Client: Which surface of the target, a NADAR domain-containing protein from Clostridium botulinum, does this nanobody cover?

The target sequence: MNKNLEKKSKNILKLENLKGLKRIVYKGNYYKFNQNPALKKYLIEAKGLILVETSPYDKIWGIGLSEEDPRAWDSNQWLGTNWLGIVLTRLRDDLIKKEKI

The starting nanobody: QVQLQESGGGLEQPGGSLRLSCATSGVTSRIAIVGWYRQAPGKQRELVATFSSRGKINYADFVEGRFTISRDNAKNTVYLQMNGLRPEDTAVYYCHAGARHGPFSPGPQYWGQGTQVTVSS

Structure prediction before any mutation:
Amino acid sequence: MNKNLEKKSKNILKLENLKGLKRIVYKGNYYKFNQNPALKKYLIEAKGLILVETSPYDKIWGIGLSEEDPRAWDSNQWLGTNWLGIVLTRLRDDLIKKEKI
Amino acid sequence: QVQLQESGGGLEQPGGSLRLSCATSGVTSRIAIVGWYRQAPGKQRELVATFSSRGKINYADFVEGRFTISRDNAKNTVYLQMNGLRPEDTAVYYCHAGARHGPFSPGPQYWGQGTQVTVSS
């Protein structure tokens, strides 16, 4: 049986599961920020910046660094992919566009 | 909304000392990290030392115990005591502050104008 096709199929399924998690995180944060005007204001006021999740232990959803590490302040030195920050950045931009801010 | 003002640069001989000061003003309660960077002509800006709001200190390896970063919270001032100066320490030294934006961090970053340190050969 073709093991290369099985490996490729498993990689596609893993990517689809990760996309599903991003969508769930986006939706949860959509309600969180729309239900909390002070948080929503902070999110919108970060217009033009990529948001960051500082977690020294999470290299997928965070950057793998705390804010106390000077490397956290230079995106070229991040240790993680910052998926939470990317999702929140997308949410901010969508809210700005939808509400014509 | 954070302003940084450096002072204390100048000319010095090898083995000499200088103390750099960085006065911070504006909304300083949001500052998460402050520090010193330097840039020599034709080189990339590089970290020298940082001091976090919770007291964590970091030094670049080239400092080799010669420089000490400190903070006076009453004066909103960060210092870099530079001892054992060498010609390769010649650079513009910049104060840097990284701030939070509400619950988000890293947030905005601020830079001073720089102060020249020159160590004669």
């Amino acid at each position: 049986m073709n093991k290369n096709l099985e490996k490729k199929s498993k990689n596609i399924l893993k990517l689809e599961n990760l996309k599903g998690l991003k969508r769930i995180v986006y939706k949860g944060n959509y309600y969180k920020f729309n239900q909390n005007p002070a948080l929503k204001k902070y999110l919108i006021e970060a217009k033009g910046l990529i948001l960051v999740e500082t977690s020294p232990y999470d290299k997928i959803w965070g950057i793998g660094l705390s804010e106390e590490d000077p490397r956290a302040w230079d995106s070229n030195q991040w240790l993680g992919t910052n998926w939470l920050g990317i999702v929140l950045t997308r949410l901010r931009d969508d809210l700005i566009k939808k509400e014509k801010i | 909304q954070v302003q940084l003002q450096e002072s204390g640069g100048g000319l010095e001989q090898p083995g000499g000392s200088l103390r750099l000061s960085c006065a911070t003003s504006g909304v300083t309660s949001r500052i998460a990290i402050v520090g010193w960077y330097r840039q020599a002509p034709g080189k990339q800006r590089e970290l020298v030392a940082t001091f976090s709001s919770r007291g964590k200190i970091n030094y670049a390896d080239f400092v080799e115990g010669r420089f000490t970063i400190s903070r006076d919270n009453a004066k909103n001032t960060v210092y870099l005591q530079m001892n054992g100066l060498r010609p390769e320490d010649t650079a513009v030294y910049y104060c840097h502050a990284g701030a939070r934006h509400g619950p988000f961090s890293p947030g905005p970053q601020y830079w001073g104008q720089g102060t020249q340190v020159t160590v004669s050969s």

Consultant: It covers helices, strands and loops, with residues numbered sequentially along each chain. The nanobody's CDR3 reaches a hydrophobic patch around target Tyr42 and Leu51, CDR1 rests on Trp73, and CDR2 meets Glu68 and Pro70. All structures and outcomes here are computed, not measured.

Client: Each trial mutates the parent, the best nanobody so far. What about Pro103→Thr in CDR3, where proline packs against target Leu39 and Tyr42?

Consultant: That is predicted to impair binding. Threonine makes no stable contact, and binder His101 and Phe104 lose their packing on Tyr42. The proline ring probably both fits the surface and shapes the loop.

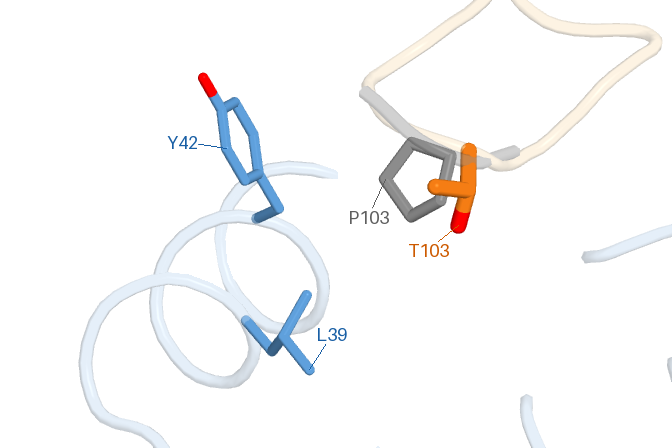
Pro103→Thr near target Leu39 and Tyr42, with the old side chain gray, the new one orange and target residues blue. These views use one predicted model apiece and draw its polar contacts as dashes; the text follows the consensus of the predictions, so the two can differ.

Client: And Gly98→Leu? This CDR3 glycine only grazes target Trp73.

Consultant: The mutation is expected to reduce affinity sharply. No reliable pose emerges, so contacts cannot explain it; the loop may lack room for a side chain here.

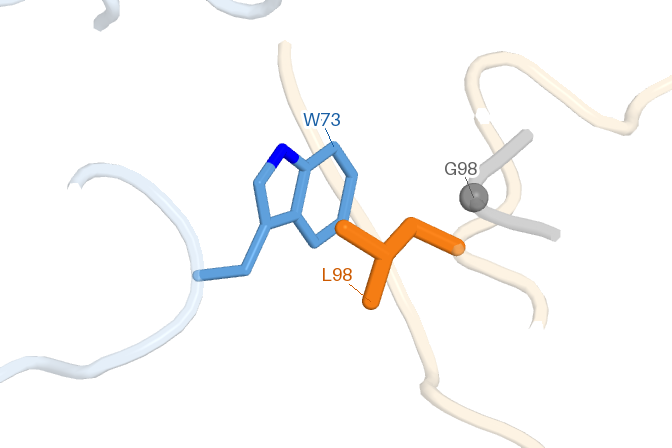
Gly98→Leu beside target Trp73.

Client: Another CDR3 glycine also brushes target Trp73. What does Gly107→Leu do?

Consultant: It is expected to enhance affinity, and becomes the parent. Leucine packs against target Val52, Trp73 and Trp78, and forms a backbone-to-backbone hydrogen bond with Ile50. It likely fills a hydrophobic recess that glycine leaves open. Elsewhere, binder Arg54 gains a salt bridge to target Glu68, and binder His101 a hydrogen bond to target Glu45.

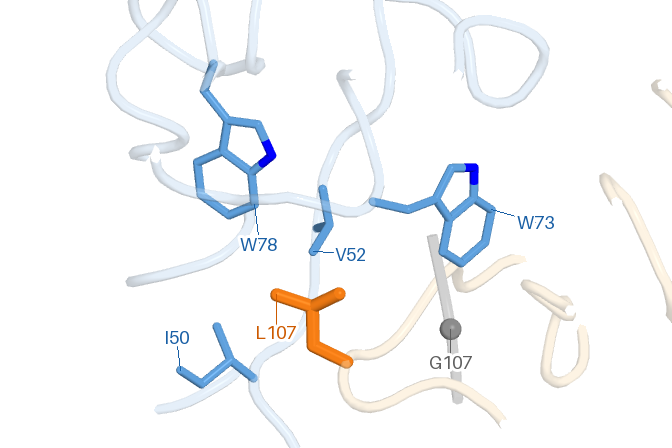
Gly107→Leu among target Ile50, Val52, Trp73 and Trp78, with the old binder laid onto the new pose.

Client: In CDR1, Arg30 hardly reaches target Tyr42. How does Arg30→Leu fare?

Consultant: Binding is predicted to be impaired. Leucine finds no lasting partner, and the contacts offer no clear explanation. Arginine may simply suit a position away from the interface better.

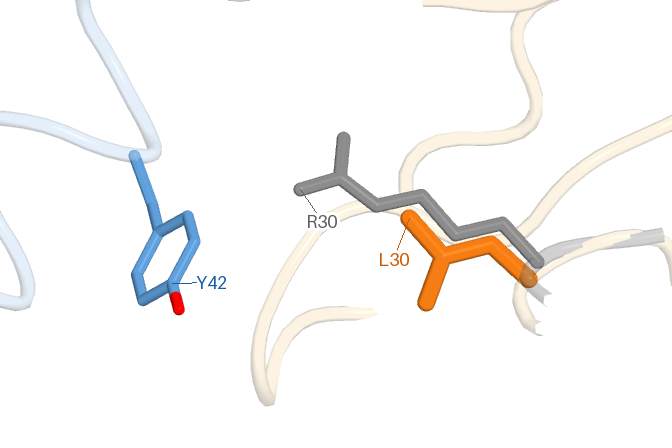
Arg30→Leu near target Tyr42.

Client: What about His101→Trp in CDR3? Histidine packs on target Tyr42 and Glu45, and hydrogen-bonds to Glu45 and the Tyr42 backbone.

Consultant: Affinity is expected to be greatly reduced. Tryptophan keeps the bond to the Tyr42 backbone and lies against Glu45 and Ala46, but loses the Glu45 bond and the Tyr42 packing. A compact polar ring seems to fit this helix better.

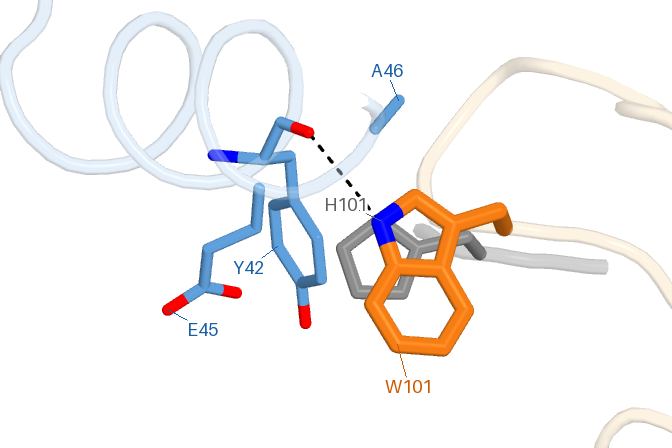
His101→Trp against target Tyr42, Glu45 and Ala46.

Client: Next door, Gly102 just skims target Tyr42. And Gly102→Leu?

Consultant: This is predicted to impair binding. Leucine does pack on Tyr42, but binder His101 loses its own packing there and its hold on target Glu45. The new contact apparently costs its neighbor more than it adds.

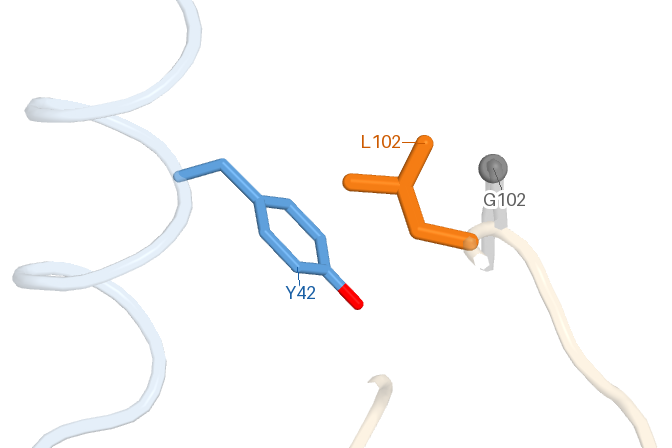
Gly102→Leu beside target Tyr42, with the old binder laid onto the new pose.

Client: Back at the proline resting on target Leu39 and Tyr42, what does Pro103→Trp do?

Consultant: It is predicted to impair binding severely. Tryptophan makes no consistent contact, binder Phe104 leaves target Leu51, and hydrogen bonds to target Glu45 and Glu67 disappear. As with threonine, losing proline's shape probably unsettles the loop.

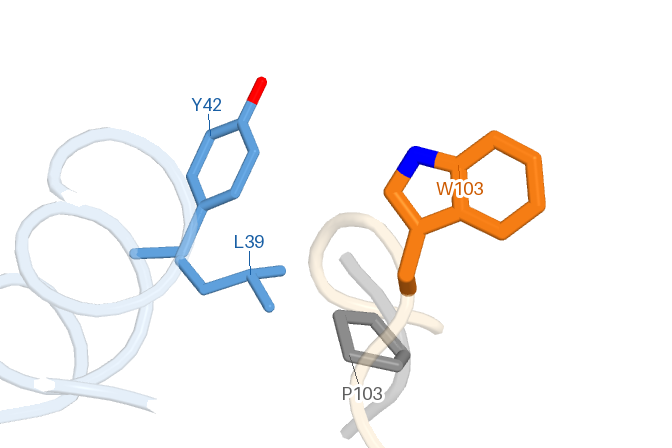
Pro103→Trp near target Leu39 and Tyr42.

Client: How about Ser105→Val in CDR3, where serine hydrogen-bonds to target Glu67?

Consultant: Valine is predicted to improve binding, so the parent now carries Gly107→Leu + Ser105→Val. The Glu67 bond goes, but valine packs on target Val52, Thr54 and Trp73 and pairs its backbone with that of Val52. Branched valine favors extended backbones, which plausibly helps CDR3 lie along the target's strand.

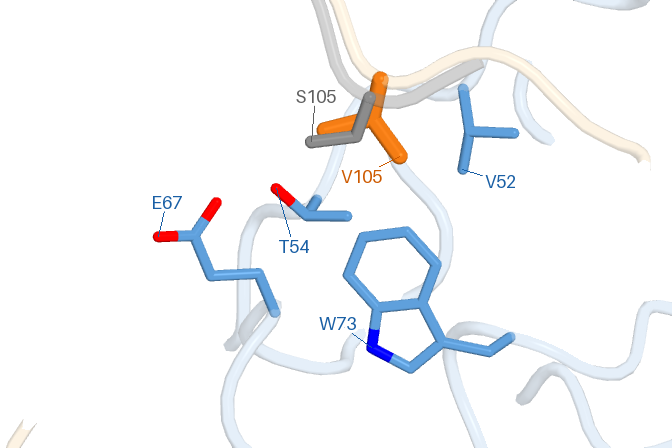
Ser105→Val among target Val52, Thr54, Glu67 and Trp73.

Client: In this parent, Pro106 of CDR3 sits against target Leu49. What happens with Pro106→Trp?

Consultant: It is expected to reduce affinity substantially. Tryptophan touches more of the target, at Ala46, Leu49 and Leu51, so lost packing is not the explanation. Proline's rigidity may matter between binder Val105 and Leu107.

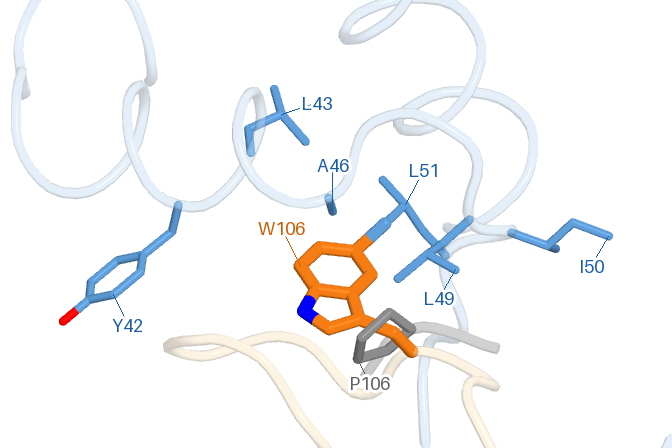
Pro106→Trp near target Ala46, Leu49 and Leu51.

Client: In CDR2, Thr50 lies against target Pro70. And Thr50→Phe?

Consultant: Binding is predicted to be strongly impaired. Phenylalanine reaches both Pro70 and Trp73, but the pose shifts: binder Ala32 loses target Glu67 and Trp73, and binder Ile33 loses Pro70. The ring probably crowds CDR1 off its footing.

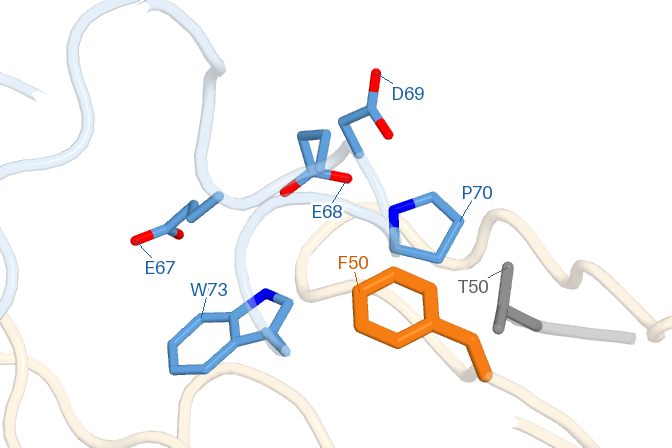
Thr50→Phe near target Glu67, Pro70 and Trp73.

Client: What about Leu107→Asn? Leucine contacts target Val52, Trp73 and Trp78, with a backbone bond to Ile50.

Consultant: Asparagine is expected to reduce affinity. The backbone bond survives, but all the packing goes. Although similar in size, a polar amide seems a poor match for this hydrophobic recess.

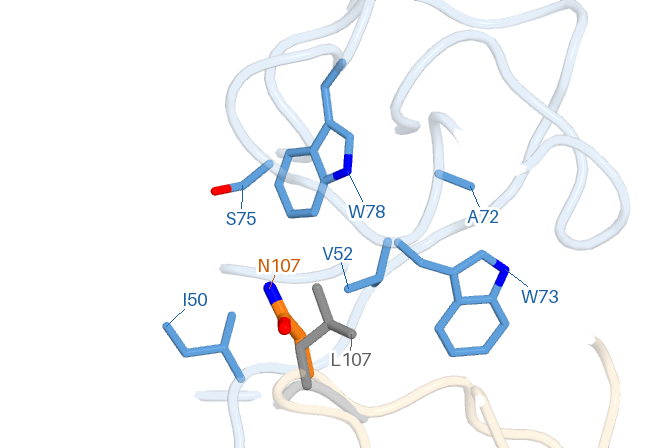
Leu107→Asn among target Ile50, Val52, Trp73 and Trp78.

Client: And His101→Glu, where histidine packs on target Tyr42 and Glu45 and hydrogen-bonds to the latter?

Consultant: That is predicted to impair binding markedly. Glutamate has only a hydrogen bond from its backbone to Tyr42, and binder Pro103 and Val105 lose target Leu39 and Val52, respectively. Repulsion from Glu45 likely compounds the loss of histidine's fit.

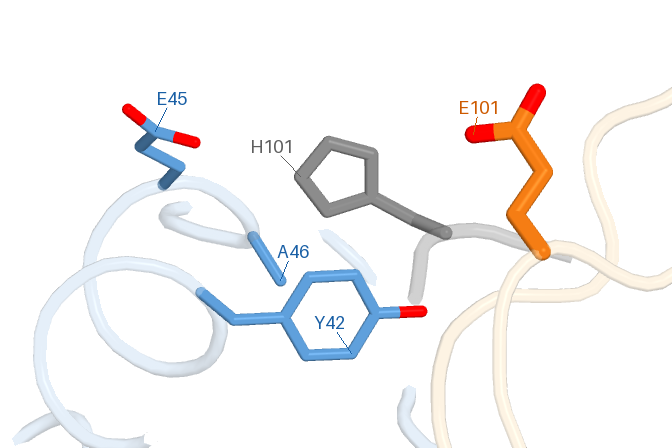
His101→Glu near target Tyr42, Glu45 and Ala46.

Client: What does Leu107→Ala do to the leucine site at target Ile50, Val52, Trp73 and Trp78?

Consultant: Affinity is expected to be heavily reduced. Alanine, like asparagine, keeps just the backbone bond to Ile50. A methyl group is presumably too short, suggesting the site needs bulk as well as hydrophobicity.

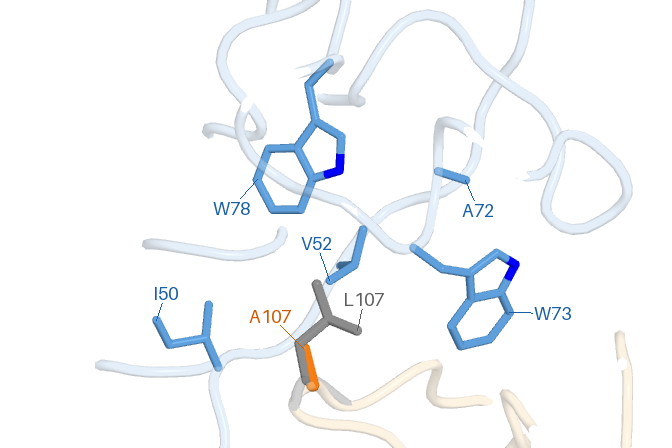
Leu107→Ala among target Ile50, Val52, Trp73 and Trp78.

Client: How does His101→Lys fare, given histidine's packing on target Tyr42 and Glu45 and its bond to Glu45?

Consultant: Lysine is predicted to impair binding greatly. It lies along Glu45 and Ala46 without forming a salt bridge. All three replacements lose the Glu45 bond and the Tyr42 packing, so histidine's geometry appears to count for more than charge.

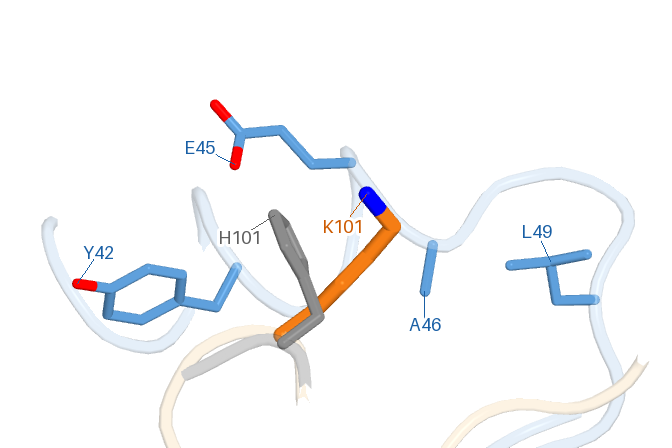
His101→Lys near target Tyr42, Glu45 and Ala46.

Client: And Gly98→Tyr, at a glycine with only glancing contact to target Trp73?

Consultant: It is expected to reduce affinity steeply. As with leucine, there is no trustworthy pose to interpret. Glycine's small size or backbone freedom may be needed at the base of CDR3.

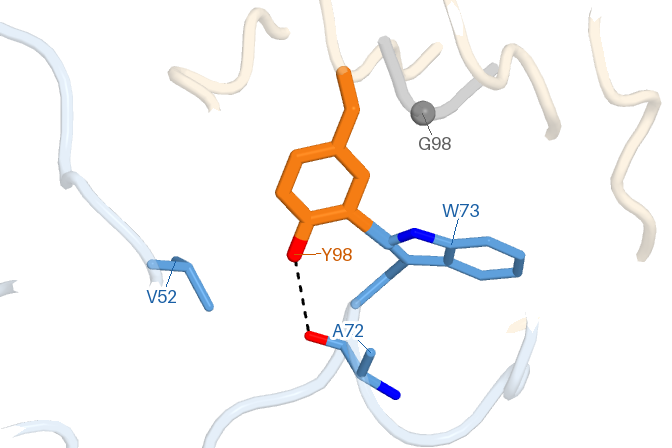
Gly98→Tyr near target Val52, Ala72 and Trp73.

Client: What about Pro106→Asn, where proline rests on target Leu49?

Consultant: Binding is predicted to be considerably impaired. Asparagine still touches Leu49, but binder Pro108 loses that residue and binder His96 loses target Trp73. Together with the tryptophan result, this suggests proline organizes the surrounding loop.

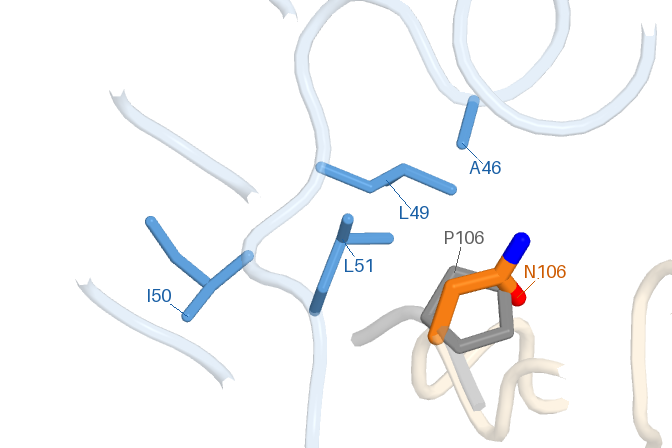
Pro106→Asn near target Ala46, Leu49 and Leu51.

Client: Which design is best overall?

Consultant: It is Gly107→Leu + Ser105→Val, which is expected to enhance affinity greatly over the start, although the modelled interface is only moderately confident.

Its sequence: QVQLQESGGGLEQPGGSLRLSCATSGVTSRIAIVGWYRQAPGKQRELVATFSSRGKINYADFVEGRFTISRDNAKNTVYLQMNGLRPEDTAVYYCHAGARHGPFVPLPQYWGQGTQVTVSS

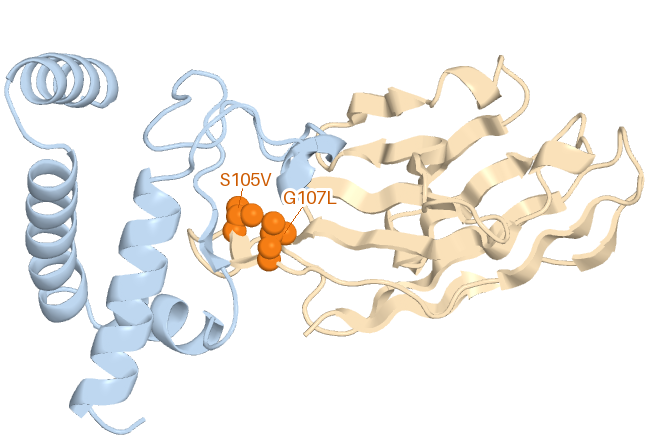
The final complex, with the target pale blue, the binder pale orange and the side chains of Gly107→Leu + Ser105→Val as orange spheres.

Client: So what does this target want from a binder?

Consultant: The predictions favor a CDR3 that pairs its backbone with target Ile50 and Val52 while presenting hydrophobic side chains: valine at 105 against Val52, Thr54 and Trp73, and leucine at 107 against Val52, Trp73 and Trp78. They also favor keeping binder His101 at target Tyr42 and Glu45, Pro103 and Pro106, and Gly98 and Gly102.

Binder Phe104 covers target Phe33, Tyr42, Leu43 and Leu51, while binder Arg54 and Arg100 form salt bridges with target Glu68 and Glu67, respectively, though no trial tests these three.

The predictions disfavor a tiny or polar residue at binder position 107, leucine at 30, a bulky ring at 50, and extra contacts that cost the loop its shape or displace its neighbors.